# Nanobody substitutions at a helical face of a DUF4404 protein

The target was a DUF4404 domain-containing protein from Methylococcaceae, and the sequence used may represent a single domain of it. The binding site was a largely helical surface, where L10 and F11 lay among many glutamates and several basic residues.

Target sequence: MAEKEVSEALFKLRTEVEKLEQGHPELRNKLEGLLEKLENRFEAGADGQHLQLVDEVRETVERFEVEHPTATAVVAEFLQVLSSIGV

Starting nanobody (VHH): QVKLQESGGGLVQPGGSLRLSCASSVPVSSFSFTGWYRQAPGKQRELVAGIYRNGVGFYADSVKGRFTISRDDAKNTVFLQMNSLTTEDTAVYYCNARGGPRGRRSDYWGQGTQVTVSS

A model of the two together, with the target as the first chain:
Amino acid sequence: MAEKEVSEALFKLRTEVEKLEQGHPELRNKLEGLLEKLENRFEAGADGQHLQLVDEVRETVERFEVEHPTATAVVAEFLQVLSSIGV
Amino acid sequence: QVKLQESGGGLVQPGGSLRLSCASSVPVSSFSFTGWYRQAPGKQRELVAGIYRNGVGFYADSVKGRFTISRDDAKNTVFLQMNSLTTEDTAVYYCNARGGPRGRRSDYWGQGTQVTVSS
Repeated sequence: MAEKEVSEALFKLRTEVEKLEQGHPELRNKLEGLLEKLENRFEAGADGQHLQLVDEVRETVERFEVEHPTATAVVAEFLQVLSSIGV
Repeated sequence: QVKLQESGGGLVQPGGSLRLSCASSVPVSSFSFTGWYRQAPGKQRELVAGIYRNGVGFYADSVKGRFTISRDDAKNTVFLQMNSLTTEDTAVYYCNARGGPRGRRSDYWGQGTQVTVSS
């Protein structure tokens, strides 16, 4: 996946996270922390571990979706964008 | 230790242009992400434009085609060129930077600069 396409996906993830500020500030903060980990991993070096991080983030966010049923639409969009990075 | 200072805001007529600057006390190329947010009275803060370390700019749909983010590493400054302004662009604009030389997790914010679009 080209570096520009990854950066575009990361920007979309950030815009989705910001939608949660009004109704779900705790979830917003959790997703912000995961997004920062993704941004740092893709930027800090191509050591091949970024795919493992994407999988770990996906699993964590899937648990958040179960725990936060009133935020399902935003979490589902986050997961959709996240999967575009993974392969 | 990291300091961001915004400038370039002001009063402009609809259809006009402004260029915002965000000067950094550390190299702007050391940030993983630098972005411009805005907040209008009574509204939530929104991300309007960002630039990742690779230098490519990205935009919210509401400003796409009208705003351009760029980075000048020699001046340690990130710019937001705002064209075709409307009254809906009236807000305080904040510079935000994330990461840094050691991969820090915290964000840095400037003080904000007021942009007012009014006839």

All structures and binding effects described here are model predictions, not experimental findings. Residues are numbered sequentially along each chain, not by an antibody convention. Every substitution was made in the binder, and each round was built on and compared with the running best.

## CDR loops around target E43 and R14

Round 1 combined S32H in CDR1 with R53N in CDR2. S32 had grazed target N40 and E43, and R53 had formed a salt bridge with E43. The pair was predicted to be neutral and was not kept. H32 hydrogen-bonded to N40, while N53 stayed against E43 without the charge pairing, so a gain and a loss may have cancelled.

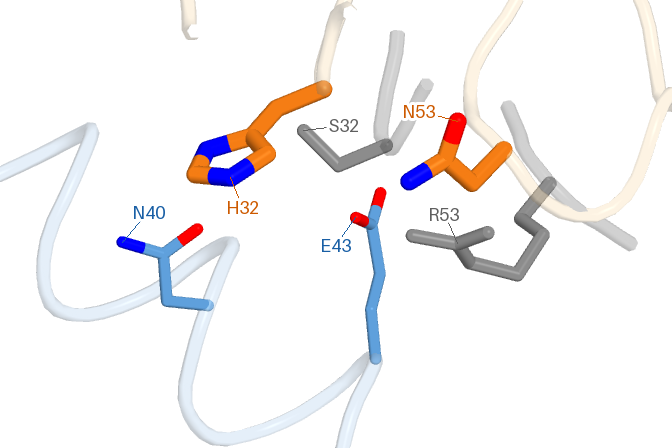
S32H/R53N near target N40 and E43, with old side chains in gray, new ones in orange and target residues in blue. Each close-up shows one of several predicted models, with close polar atoms joined by dashes; only those that persist from model to model count as bonds in the text.

Round 2 tested G50V/R98M. G50 in CDR2 had lain at the edge of target F11. R98 in CDR3 had formed salt bridges with target E32 and E36, close to the like charges of R14 and R28. Computed binding fell sharply, and the variant could not be placed reliably on the target. Valine may have crowded the space beside F11, but the two effects were not separated.

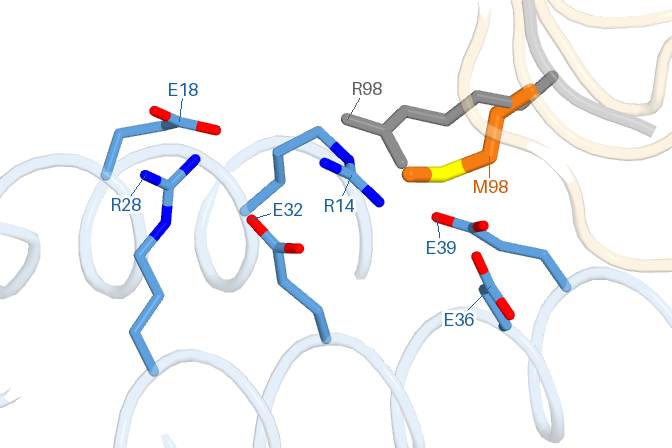
R98M with target R14, E18, R28, E32, E36 and E39.

## CDR2 at the two ends of the site

Round 3 introduced V56Y/Y59T in CDR2, where V56 had rested against target K4 and Y59 had only brushed F11. The modelled interface improved, and this variant became the running best. Y56 reached both E3 and K4, T59 remained marginal, and framework L47 gained contact with target T15. Broader coverage by the tyrosine ring was a plausible cause, although neither substitution was tested alone.

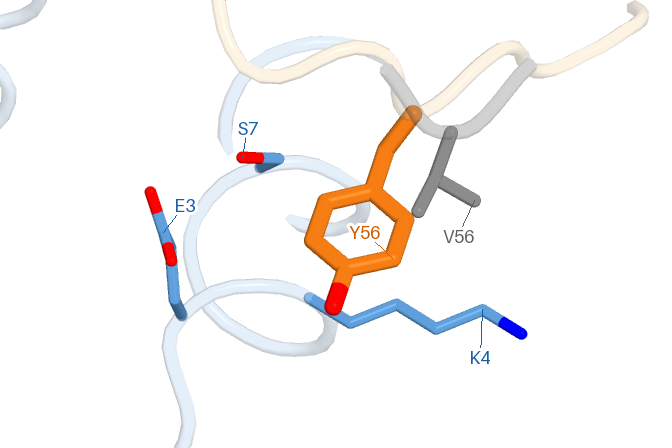
V56Y beside target E3, K4 and S7.

In round 4, Y56H replaced the ring that lay across target E3 and K4. Computed binding was essentially unchanged, and tyrosine was retained. H56 kept only the K4 contact, while framework Q44 gained a hydrogen bond to the backbone of target E18. A smaller ring therefore appeared adequate here.

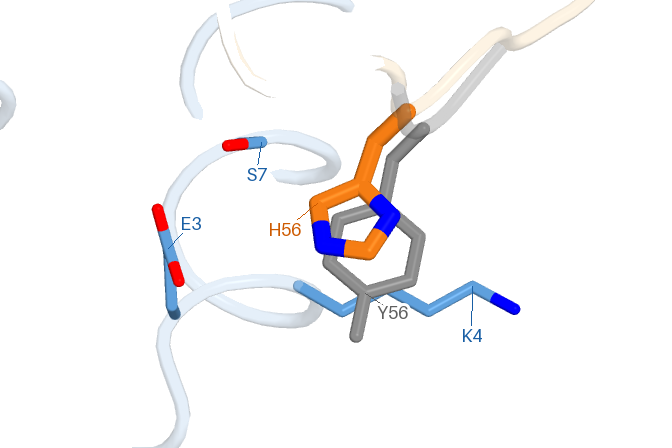
Y56H beside target E3, K4 and S7.

Round 5 made the single substitution R53K, at the arginine paired with target E43. It was predicted to be beneficial and was carried forward. K53 preserved the salt bridge, and binder S32 now hydrogen-bonded to E43 as well. The less bulky lysine may have let both residues engage the same carboxylate.

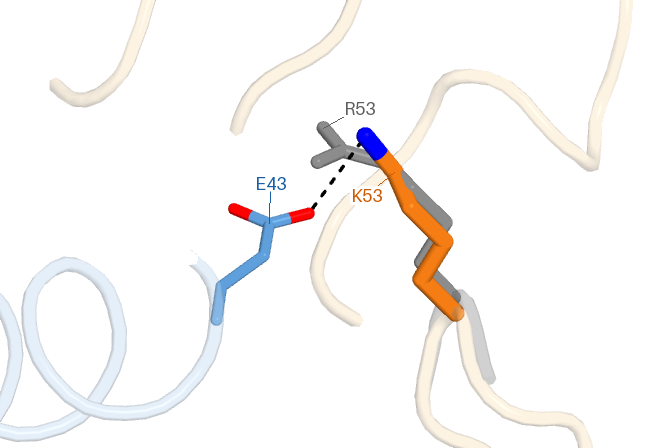
R53K next to target E43.

## CDR3 and the aromatic residues of CDR1 and CDR2

Round 6 paired R98L with P101T in CDR3. R98 had bridged to target E32 and E36 while lying against R14 and near R28, and P101 had made no persistent contact. Computed binding went up, and both substitutions entered the running best. L98 only grazed R14, and T101 stayed clear of the target. Relief of charge repulsion may have outweighed the lost salt bridges, though replacing the proline could also have altered the loop.

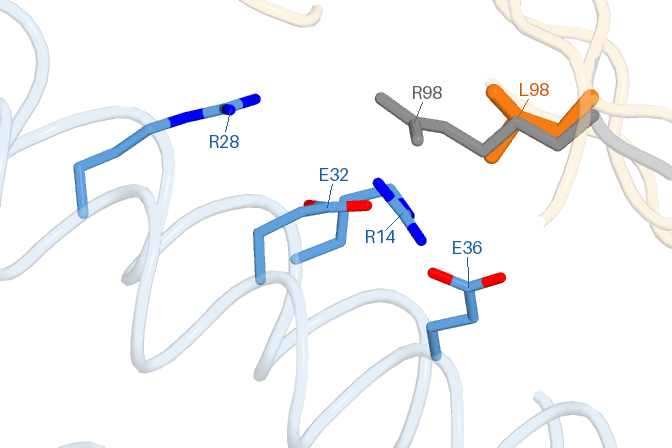
R98L with target R14, R28, E32 and E36.

Round 7 examined Y52L/R104Y. Y52 in CDR2 had lain against target S7, L10, F11 and E39, with hydrogen bonds to E39 and the F11 backbone. R104 in CDR3 had no lasting contact. The pair was predicted to be strongly deleterious, and no dependable binding orientation emerged. Loss of the tyrosine seemed the likelier cause, since leucine has neither its flat ring nor its hydroxyl.

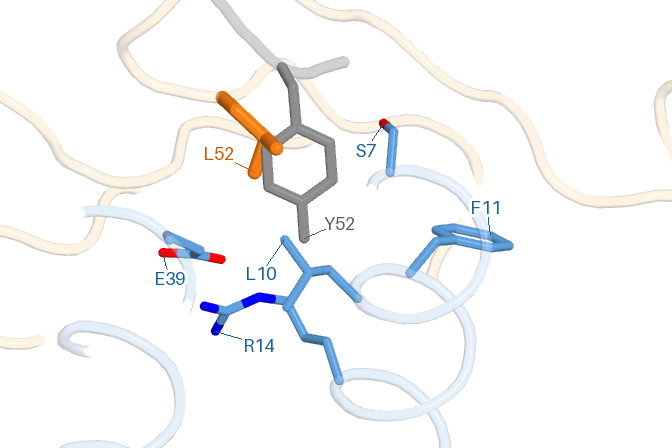
Y52L with target S7, L10, F11, R14 and E39.

Round 8 applied F31L/R105T. F31 in CDR1 had not engaged the target consistently, whereas R105 in CDR3 had formed salt bridges with target E36 and E39, despite the nearby R14. The modelled interface deteriorated. L31 also stayed off the target and T105 scarcely reached E36, which pointed to the missing charge pairs.

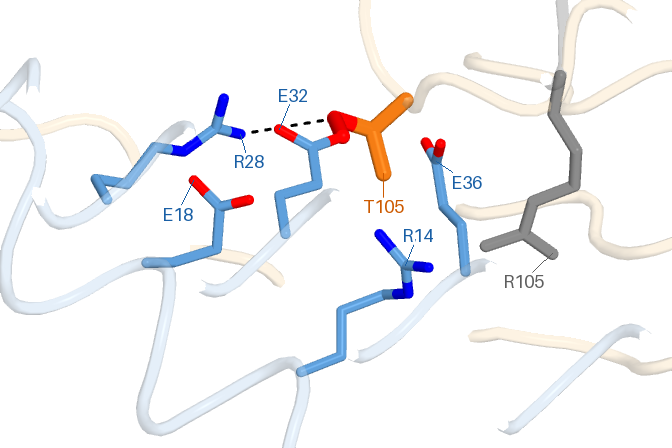
R105T with target R14, E18, R28, E32 and E36, the earlier binder superimposed on the new pose.

Round 9 tested R105T alone, again removing the arginine held between target E36 and E39. Computed binding went down. T105 contacted E36 and hydrogen-bonded to N40, but the salt bridges were gone, as were the hydrogen bonds from binder S32 to target E43 and from binder Y37 to target E18. This substitution was thus sufficient for a predicted loss, probably because a short neutral side chain could not complement the acidic patch.

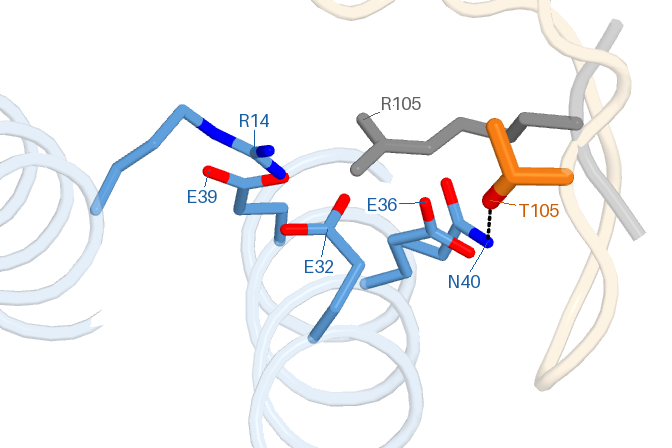
R105T with target R14, E32, E36, E39 and N40.

In round 10, F33Y accompanied R105H. F33 in CDR1 had sat against target F11 and R14, and R105 had paired with E36 and E39. A large drop in computed binding followed. Y33 kept R14 but lost F11, H105 made only slight contact with E36, and binder S32 and Y37 switched hydrogen-bond partners. The added hydroxyl may have suited the nonpolar patch poorly, compounding the loss of the arginine.

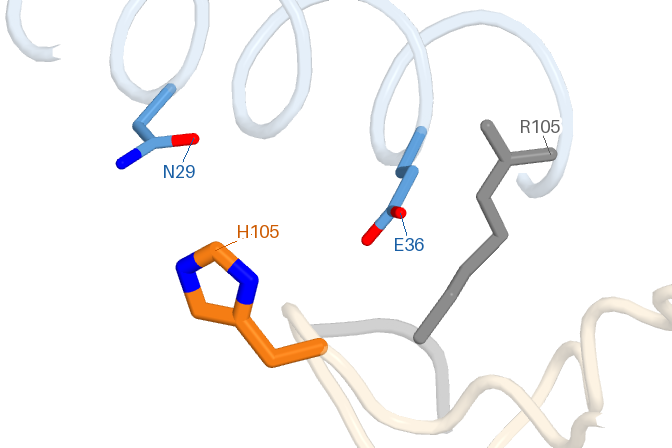
R105H with target N29 and E36, the earlier binder superimposed on the new pose.

## The F11 patch and its polar rim

Round 11 combined S32P and Y52F, removing the hydroxyls of S32, bonded to target E43, and Y52, bonded to E39 and the F11 backbone. The modelled interface deteriorated markedly. F52 still lay against S7, L10 and F11 but lost E39 and the backbone bond, and P32 touched E43 without bonding to it. The result suggested that nonpolar contact could not replace these hydrogen bonds, though proline may also have distorted CDR1.

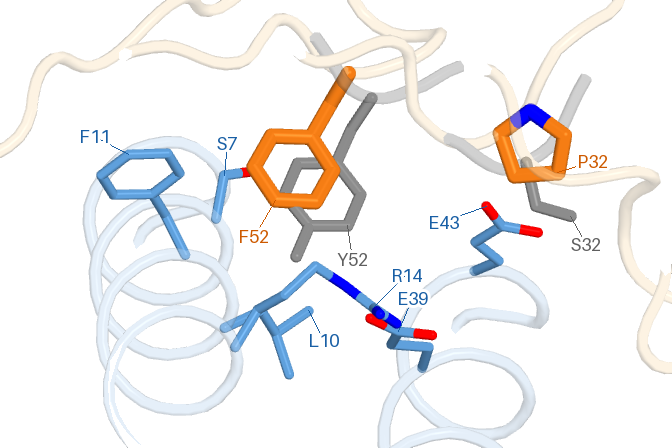
Y52F and S32P with target S7, L10, F11, R14, E39 and E43.

Round 12 introduced G100N at a CDR3 position with no regular target contact. The predicted effect was neutral, so glycine stayed. N100 formed a hydrogen bond to target N40, while binder Y37 lost its bond to E18. As in round 1, reaching N40 brought no net benefit.

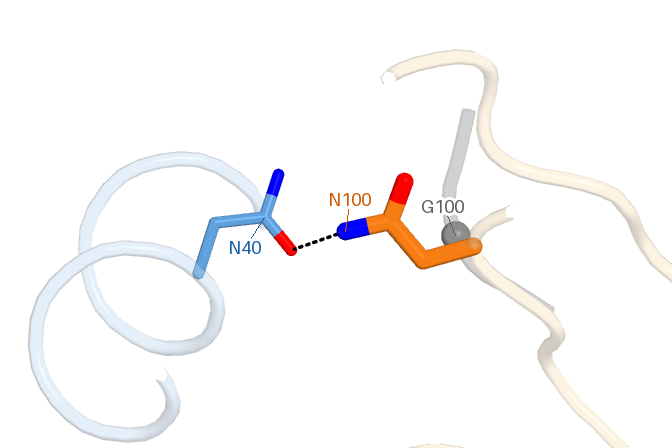
G100N next to target N40.

Round 13 tested F58W/L98M. F58 in CDR2 had spanned target K4, S7, E8 and F11, and L98 had lightly touched R14. Computed binding went down steeply. W58 kept E8 and F11 but traded K4 and S7 for T15, and M98 made only glancing contacts. Binder Y52 also lost its bond to the F11 backbone, so the larger ring may have disturbed the fit, although a contribution from methionine was not excluded.

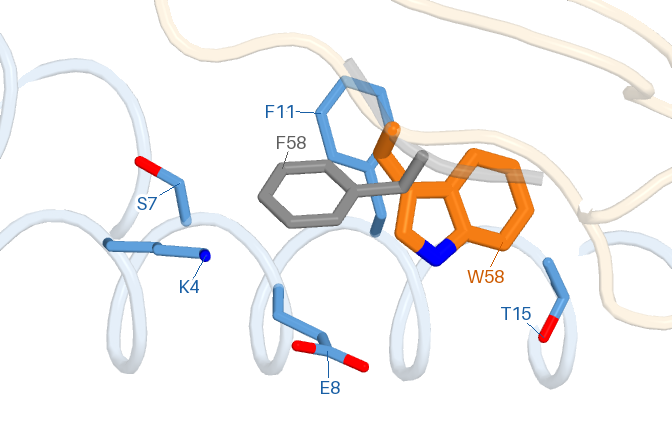
F58W with target K4, S7, E8, F11 and T15.

Round 14 changed only Y52, the tyrosine set against target S7, L10, F11 and E39. Y52K was predicted to be highly deleterious, and the complex had no well-defined arrangement. Lysine could in principle pair with E39, but a flexible, charged chain was presumably a poor replacement for a ring beside L10 and F11.

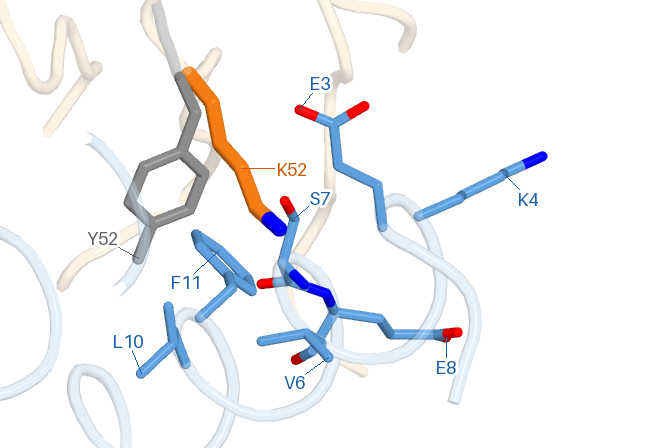
Y52K with target E3, K4, V6, S7, E8, L10 and F11, the variant superimposed on the earlier design's pose.

Round 15 joined Y52W to N54R in CDR2. Y52 had bonded to target E39 and the F11 backbone, and N54 had hydrogen-bonded to E3 and S7. The modelled interface deteriorated severely. W52 bonded to the S7 backbone instead and lost contact with F11. R54 gained a salt bridge with E3, but binder S32 and K53 both disengaged from target E43. The bulkier residues had probably displaced the loop.

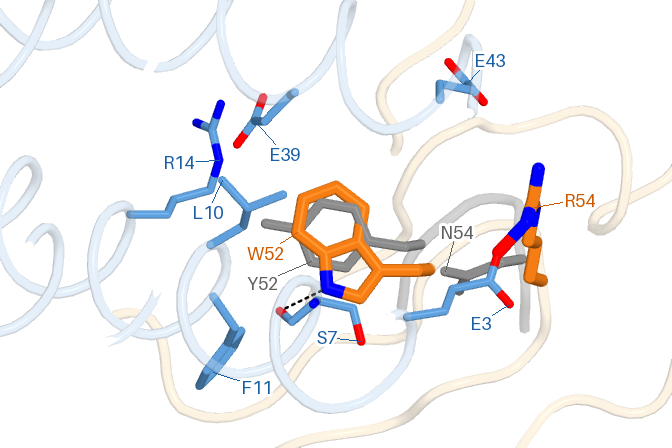
Y52W and N54R with target E3, S7, L10, F11, R14, E39 and E43.

## CDR2 along the first target helix

Round 16 examined N54F/G103A. N54 had hydrogen-bonded to target E3 and S7, while G103 in CDR3 had no sustained contact. The pair was predicted to be deleterious. F54 lay against E3 without those bonds, and A103 just reached E36. A small polar residue seemed better matched to this spot than a nonpolar ring, although the alanine was not assessed separately.

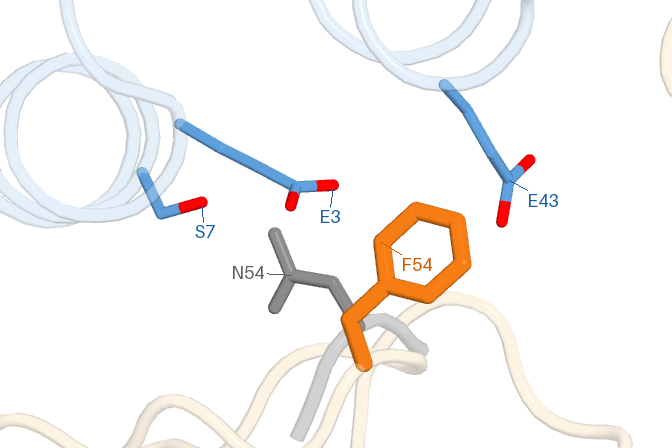
N54F with target E3, S7 and E43.

In round 17, S32T/Y56G altered the serine bonded to target E43 and the tyrosine covering E3 and K4. Computed binding declined. T32 preserved the hydrogen bond, but G56 no longer held any contact, and binder N54 and Y52 lost their bonds to S7 and the F11 backbone, respectively. Since histidine had been tolerated at position 56, removing the side chain altogether was the likelier cause.

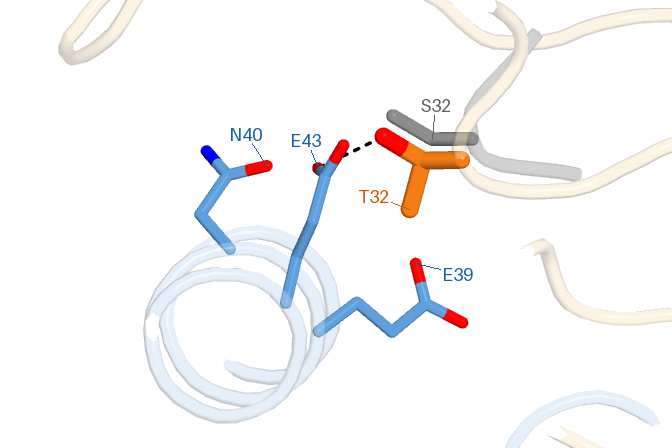
S32T with target E39, N40 and E43.

Round 18 paired F58V with R105E. F58 had covered target K4, S7, E8 and F11, and R105 had bridged to E36 and E39. The predicted effect was strongly deleterious. V58 no longer reached K4, and binder Y52 stopped resting against F11. E105 hydrogen-bonded to N40 but put a negative charge beside E36. Repulsion and reduced coverage plausibly both contributed.

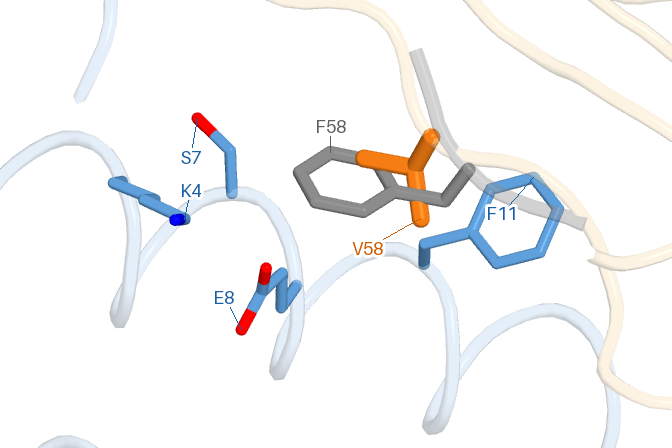
F58V with target K4, S7, E8 and F11.

## The assembled interface

The best design overall was that of round 6, carrying R53K/V56Y/Y59T/R98L/P101T. Its computed binding was far above that of the starting nanobody, and its interface was modelled with confidence.

Final sequence: QVKLQESGGGLVQPGGSLRLSCASSVPVSSFSFTGWYRQAPGKQRELVAGIYKNGYGFTADSVKGRFTISRDDAKNTVFLQMNSLTTEDTAVYYCNALGGTRGRRSDYWGQGTQVTVSS

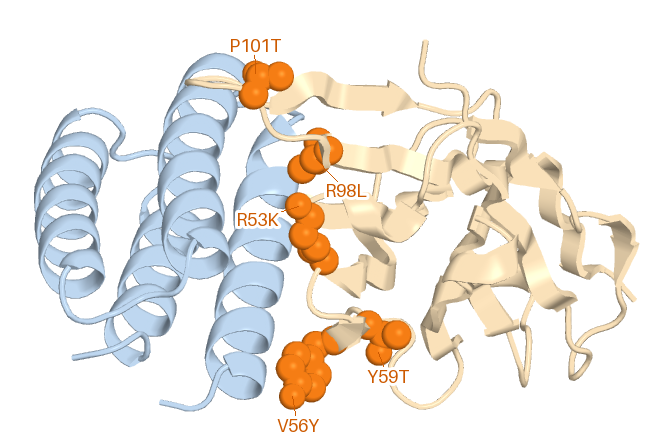
The final complex, with the target in pale blue, the binder in pale orange and side chains that differ from the start as orange spheres.

The predictions favored an aromatic core around target F11, formed by binder F33, Y52 and F58 with support from L47. Tyrosine at 52 supplied both a ring and hydrogen bonds, and every variant replacing it fared far worse in the model. So did those altering F33 or F58, though always alongside another substitution. Framework Y37, Q44 and R45 extended the interface to target E18, E21 and Q22 but were never varied.

At the rim, the predictions favored arginine at binder position 105 for target E36 and E39, lysine at 53 with a small hydroxyl residue at 32 for E43, asparagine at 54 for E3 and S7, and a ring at 56 against K4. Leucine at 98, introduced together with T101, was preferred to an arginine beside target R14 and R28. The modelled results argued against neutral or acidic residues at 105 and, less firmly, against added bulk at 50, 54 or 58 and stripping the side chain from 56.